The target is 7,8-dihydroneopterin aldolase from Hyphomicrobiales.

Target sequence: MSATDRLVLKDLAIFARHGLFDAEAELGQRFYIDVTVHADLSYAENADEADGTVNWADLVEVTTTAFTERRYKLIEAATAAIAKAVLAHFDRATHVRVEVRKPSAPIEALFAYTSVIIERDRA

Starting minibinder sequence: GEITRFTYPLESLELVASRGDLAALYEIRDPDSGDVIGILRTPSKDSLRADSLDAAFFRLLKSGRRYLARPRADGDTVTLTAAALN

Structure prediction before any mutation:
């Protein structure tokens, strides 16, 4: 049975002070995070037991903690930290995709956001 | 770092471009001269609401100084709480 099932946390809003500029550390900005976790959900489907899946509250907490426990100059590093933390916490996860969106990137142009997408397999 | 506060009449902000509801570009005009004195880019048209935590890009045209700012409209004024990007 292929582990093609996935759970999605979409558009999690987190205020943080990441960025290269001191102004970003001083004022902060809102980021939006998507986390997609690939796991075999067949046990949860059949047994209807909470320990057969990825707990939503835990996914939010792990993501938030990894993103905010320290300041990163590059959102690439912050995004990678989330991916690492998700795989470390959820033994059932086989793959994670993390997108961090930065709509307030301090750039004089008209765009919706800049973002980083990182995908990782379980090693 | 040092925070600077800029206050402008809300009517001095002119929306000059947007990408749907997701981003907005404003010119700020001097009411006496009509000259554009600032450029404000927000991640959303909703970024000016008092309960928004959105940051915005702000540039003063005369000096060329660039800022990360938090805009807040309150009555007939907008205040930009800003930190320089240099």
């Amino acid at each position: 049975m292929s582990a093609t099932d996935r759970l999605v946390l979409k558009d999690l809003a987190i205020f943080a002070r990441h960025g290269l500029f001191d102004a970003e550390a001083e004022l902060g900005q809102r980021f939006y995070i998507d986390v997609t976790v690939h796991a075999d959900l067949s046990y949860a489907e059949n047994a209807d037991e909470a320990d057969g899946t990825v707990n939503w509250a835990d996914l939010v907490e792990v993501t938030t903690t990894a993103f905010t426990e320290r300041r990163y100059k590059l959102i690439e590093a912050a995004t990678a930290a989330i991916a690492k933390a998700v795989l470390a916490h959820f033994d059932r996860a086989t793959h994670v995709r993390v997108e961090v969106r930065k709509p307030s990137a301090p750039i004089e142009a008209l765009f919706a956001y800049t973002s980083v997408i990182i995908e990782r397999d379980r090693a | 770092g040092e925070i600077t506060r800029f206050t402008y009449p809300l009517e001095s902000l002119e929306l000059v471009a947007s990408r749907g509801d997701l981003a907005a570009l404003y010119e700020i005009r001097d009411p006496d001269s009509g000259d554009v004195i600032g450029i404000l880019r927000t991640p959303s048209k909703d970024s000016l609401r008092a309960d928004s935590l959105d940051a915005a890009f702000f540039r003063l045209l005369k000096s060329g100084r660039r800022y990360l700012a938090r805009p807040r409209a309150d009555g007939d004024t907008v205040t930009l709480t800003a930190a320089a990007l240099n």

All structures and binding outcomes here come from computation, and none has been measured.

Q: What does A24D/F57R do to the starting binder?

A: Predicted affinity decreases sharply. Binder F57 lies against the target's P106, I107 and E108, whereas arginine only grazes target S104, and D24 makes no lasting contact. The binder also shifts position. Losing an aromatic ring against proline and isoleucine is a plausible cause, though the two changes are not separated.

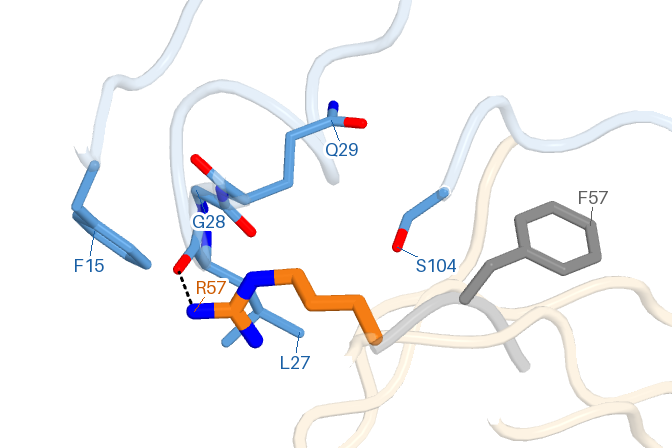
Binder change F57R near target F15, L27, G28, Q29 and S104, with the old binder laid onto the new pose, the old side chain gray, the new one orange and target residues blue. The close-ups each come from a single predicted structure, whose polar contacts are dashed; a bond that most other predictions lack is treated as absent in the text.

Q: How does S18A/F57Y/L85F compare with the current lead, still the starting design?

A: It scores below it. Binder Y57 hydrogen-bonds to target E108 but gives up target I107, while binder F85 adds target A23 to its neighbors. Position 18 stays marginal. The added hydroxyl may not repay the lost nonpolar contact.

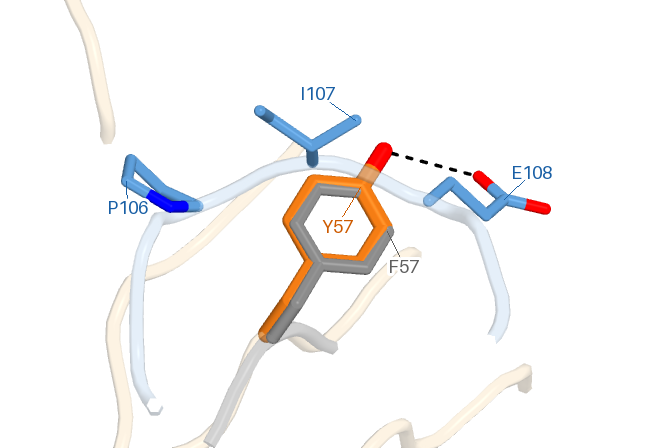
Binder change F57Y with target P106, I107 and E108.

Q: What follows from L68V/L85K?

A: The predicted effect is strongly negative, and the model cannot place the binder reliably. In the current lead, binder L68 rests on the target helix at A23, E24 and L27, and binder L85 covers target F21 and P106. Valine has less reach and lysine brings a charge, so either could spoil this packing.

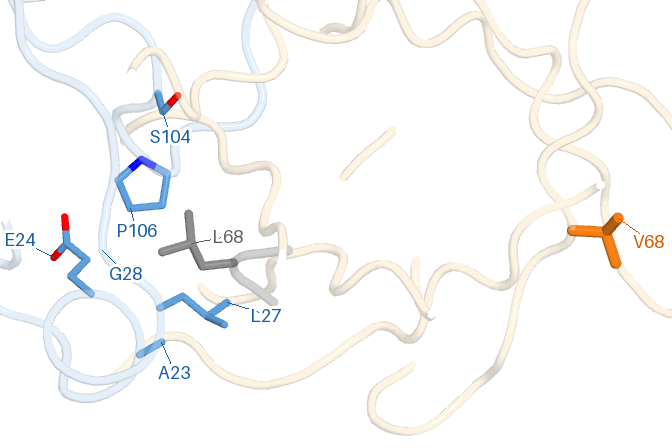
Binder change L68V, laid onto the earlier pose, with target A23, E24, L27, G28, S104 and P106.

Q: How does R41W/F57I fare?

A: This mutant is expected to be a weaker binder. Binder R41 hydrogen-bonds to the target backbone at P103, A109 and F111. Tryptophan touches target E108 and A109 but makes none of those bonds, and binder I57 retains only target P106. Both changes loosen contact with the same target loop.

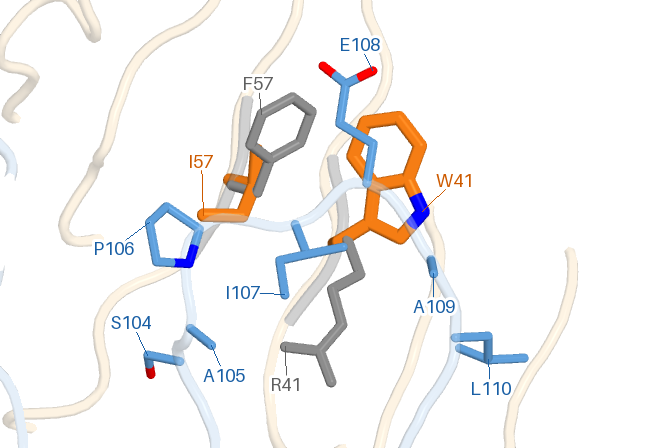
Binder changes R41W and F57I with target S104 through L110.

Q: And P43I/R70F?

A: The pair is predicted to be damaging. Binder I43 reaches target S104 as well as P103. Binder F70 packs against target F15 and L27 but cannot reproduce the arginine's hydrogen bonds to the backbone of target L27 and G28, which may matter more than added packing.

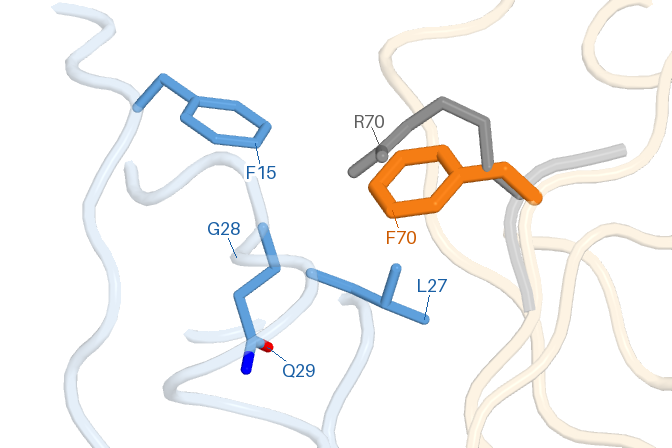
Binder change R70F with target F15, L27, G28 and Q29.

Q: What happens with L53I/A55Q/R70V?

A: Predicted affinity decreases greatly. Binder I53 keeps target R30 but leaves F15, and the short V70 has no consistent contact. Binder Q55 adds target G28 and preserves the backbone bond to target S104. The losses at 53 and 70 are likely contributors.

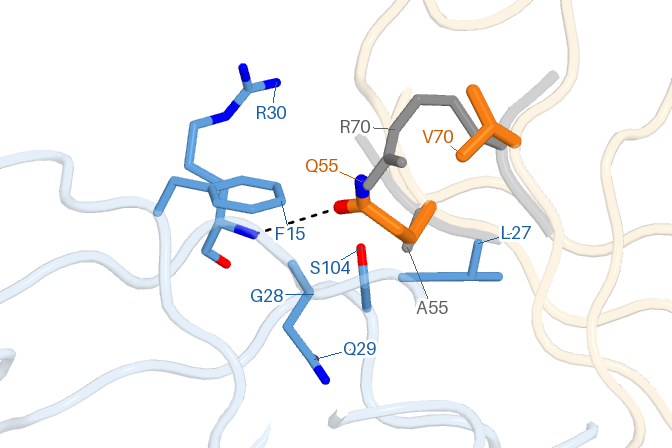
Binder changes A55Q and R70V with target F15, L27, G28, Q29, R30 and S104.

Q: What is the effect of L53A/R59L/T81S?

A: The mutant scores far below the current lead. Binder A53 falls short of target F15 and R30, and L59 forfeits the salt bridge to target E108. Binder A55 also loses its bond to target S104, while position 81 remains peripheral. The damage may be spread over several sites.

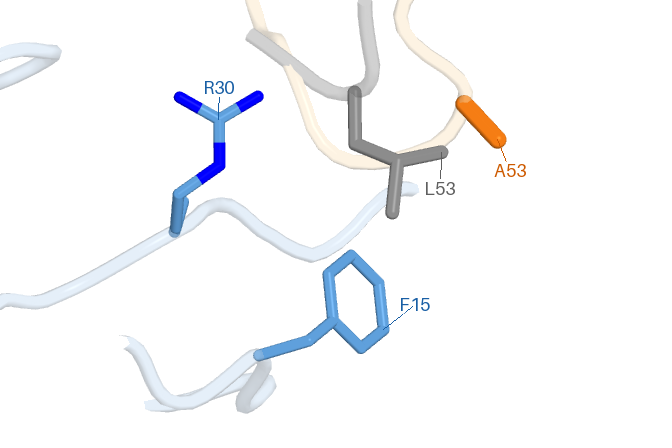
Binder change L53A with target F15 and R30.

Q: How does the binder respond to A23Q/L53F/L85F?

A: It is expected to bind much more weakly. Binder Q23 gains hydrogen bonds to the backbone of target P103 and F111, but binder R41 loses its own to P103, so the two may compete. Binder F53 only skims target F15 and R30, and F85 keeps the leucine's partners.

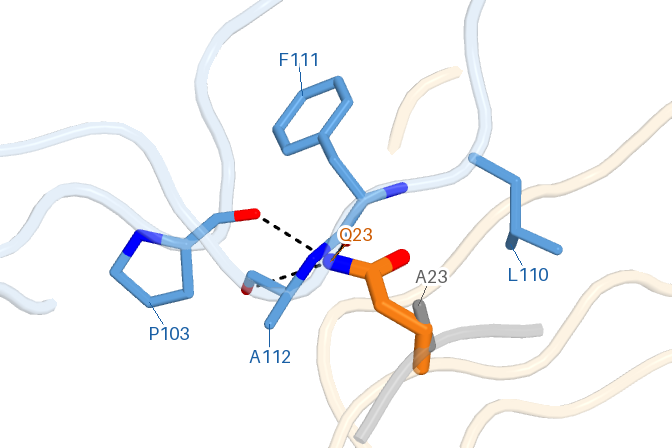
Binder change A23Q with target P103, L110, F111 and A112.

Q: What does R19L/A83V do?

A: The predicted effect is positive, and this mutant becomes the current lead. Binder L19 packs against both L110 and F111 of the target, where arginine reached only L110. Binder V83 puts a larger nonpolar group against target A23 and L27. Both plausibly suit their hydrophobic surroundings, although binder I3 and R70 lose some packing.

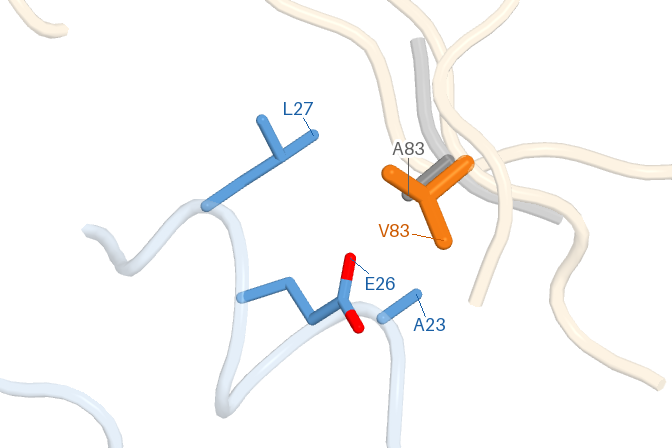
Binder change A83V with target A23, E26 and L27.

Q: How does L25R/L68M perform on this background?

A: It is predicted to be severely damaging, with no trustworthy binding arrangement. Binder L25 hardly meets target L110, so arginine there might disturb the binder's own fold. Flexible methionine at 68 might also fit the target helix less well than leucine.

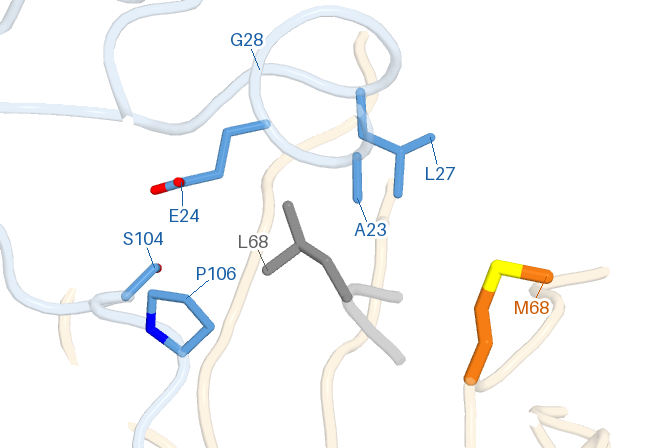
Binder change L68M, laid onto the earlier pose, with target A23, E24, L27, G28, S104 and P106.

Q: What about P43L/L68S/L85A?

A: Predicted affinity decreases steeply, and the binder's position is again uncertain. Serine and alanine remove much of the nonpolar surface that binder 68 and 85 offer the target's helix, F21 and P106. That is a likely cause, but replacing the binder proline beside target P103 could contribute.

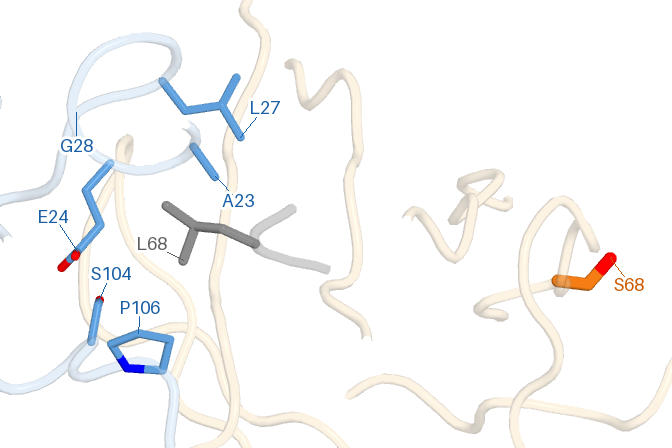
Binder change L68S, laid onto the earlier pose, with target A23, E24, L27, G28, S104 and P106.

Q: Where does L53R/V83A land?

A: It is predicted to be tolerated, about level with the current lead, which is retained. Binder R53 still contacts target F15, despite the like charge of target R17 nearby, and binder A83 keeps the valine's partners. This hints that R19L supplied the earlier gain, although L53R could mask a cost of V83A.

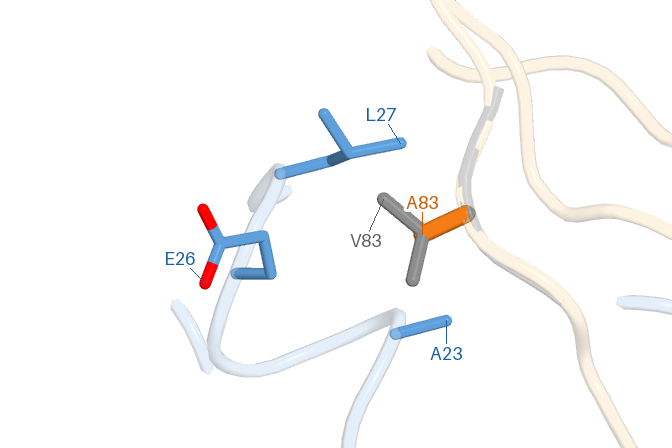
Binder change V83A with target A23, E26 and L27.

Q: How does A55N/T81V turn out?

A: The predicted effect is markedly negative. Binder N55 trades packing on target Q29 for a hydrogen bond to the backbone of target G28, while V81 stays marginal. Binder R41 loses bonds to target A105 and I107 and gains one to F111. These exchanges do not clearly explain so large a drop.

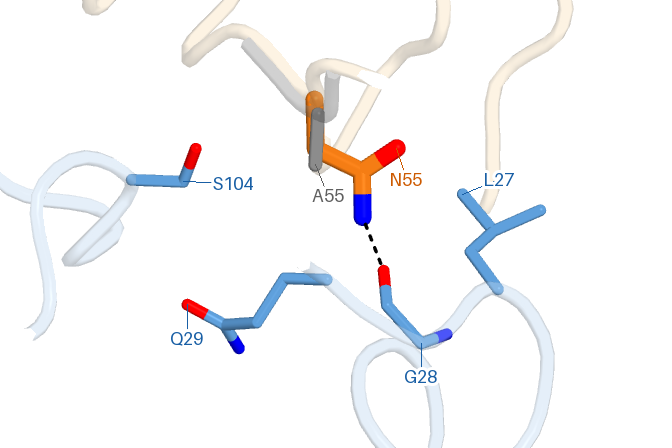
Binder change A55N with target L27, G28, Q29 and S104.

Q: What comes of A23E/L53F?

A: The mutant is expected to be a far weaker binder. Binder E23 presses against target L110 and F111, nonpolar neighbors that offer its charge no partner. Binder F53 again makes only glancing contact with target F15 and R30. Either could be responsible.

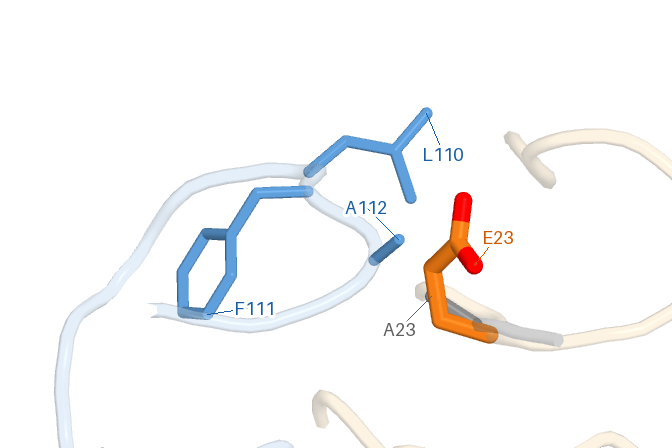
Binder change A23E with target L110, F111 and A112.

Q: How does P43S/A55S compare?

A: It scores below the current lead. Binder S43 hydrogen-bonds to target S104, and binder S55 to the backbone of target G28, losing target Q29. The new bonds may not repay stripping water from two hydroxyls, and removing proline may loosen the binder's loop.

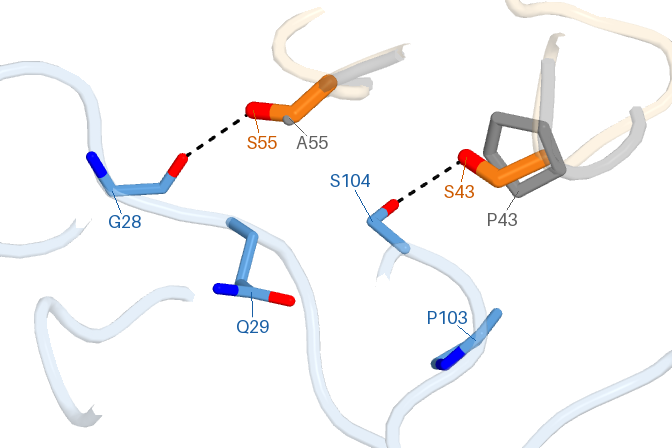
Binder changes A55S and P43S with target G28, Q29, P103 and S104.

Q: What does A23V/R70L bring?

A: Predicted affinity decreases. Binder V23 gains packing against target L110 and F111, but binder L70 merely touches target L27, where arginine bonded to the backbone. Like the phenylalanine and valine mutants, this suggests that position 70 needs a hydrogen-bond donor.

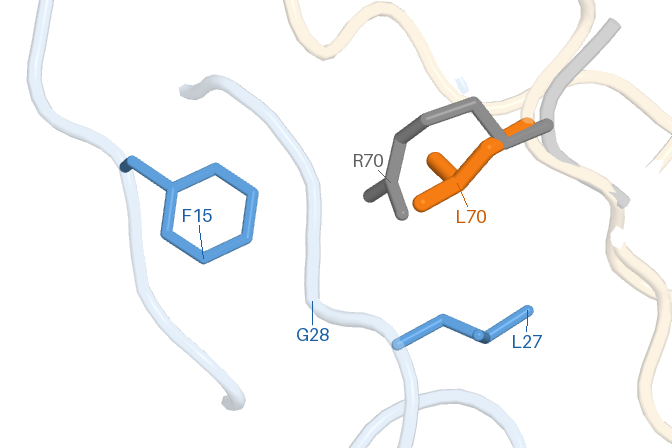
Binder change R70L with target F15, L27 and G28.

Q: And A17L/A23L/I39F?

A: The combination is predicted to be damaging. Binder L17 reaches target L110, but L23 remains marginal and F39 makes no stable contact. Meanwhile binder L19 loses target L110 and F111, and binder R41 its bond to target P103. Extra bulk may displace existing contacts.

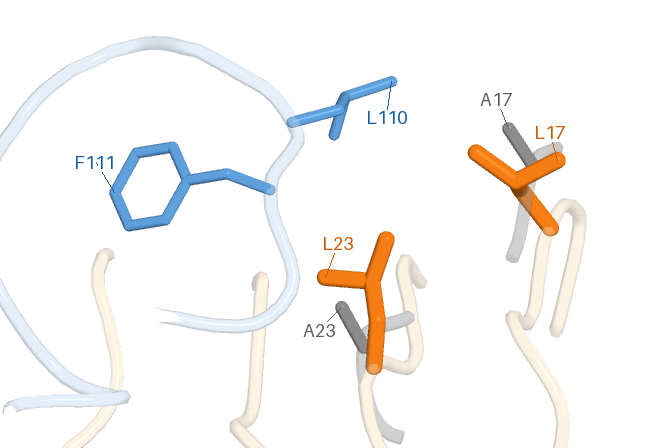
Binder changes A23L and A17L with target L110 and F111.

Q: What is the result of R41Y/A55F?

A: The mutant scores far below the current lead. Binder Y41 lies along target E108, A109 and L110 without the arginine's backbone bonds. Binder F55 spreads over target F15 and L27 to Q29, while binder L53 loses target F15 and R70 its bond to target L27. Aromatic packing appears a poor substitute for these interactions.

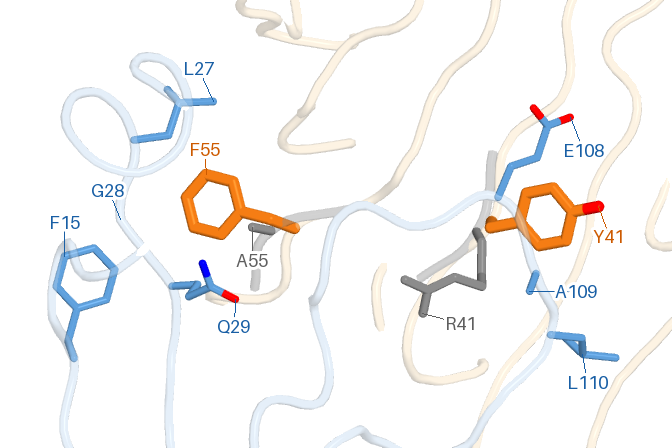
Binder changes R41Y and A55F with target F15, L27, G28, Q29, E108, A109 and L110.

Q: How does A24R/L53E/L68F fare?

A: It is predicted to be advantageous and becomes the current lead. Binder E53 keeps target F15 and forms both a salt bridge and a backbone-to-backbone hydrogen bond with target R30. Binder F68 retains the target helix and extends to target Q29 and P106, while R24 only brushes target L110. Charge pairing and fuller packing probably help, but neither is tested alone.

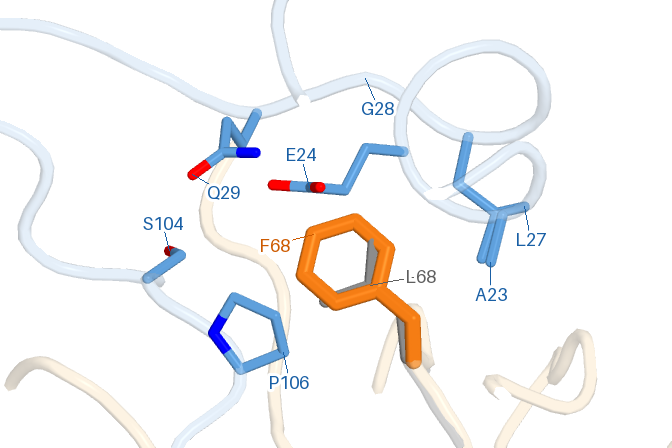
Binder change L68F with target A23, E24, L27, G28, Q29, S104 and P106.

This mutant is the best design overall, carrying R19L/A24R/L53E/L68F/A83V. It has a confidently modelled interface and is expected to be a much stronger binder than the starting design.

Final sequence: GEITRFTYPLESLELVASLGDLARLYEIRDPDSGDVIGILRTPSKDSLRADSEDAAFFRLLKSGRRYFARPRADGDTVTLTAVALN

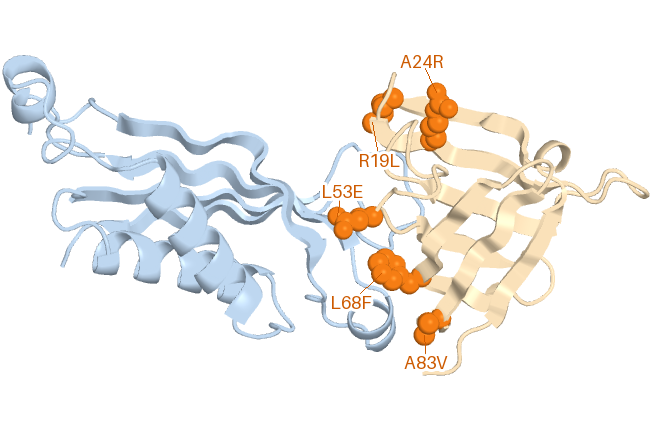
The final complex, with the target pale blue, the binder pale orange and side chains that differ from the start as orange spheres.

The predictions favor nonpolar cover on both the target's helix and its P103 to A112 loop. Phenylalanine at binder 68 bridges the two, F57 lies along target P106 to E108, and L19 meets target L110 to A112. Binder L85 covers target F21 and P106, a small nonpolar residue at 83 sits against the helix, and P43 rests by target P103.

They also favor charged side chains with specific partners: binder R41 and R70 to bond to the target backbone, R59 to pair with target E108, and E53 to pair with target R30.

Since every mutant combines changes, the cautions are inferences. The predictions argue against aromatic or aliphatic replacements for those arginines, smaller residues at binder 68, phenylalanine at 53, and replacing F57. They also favor keeping alanine at binder 23 and 55, where larger or polar residues often add contacts, yet every mutant carrying one scores below its lead.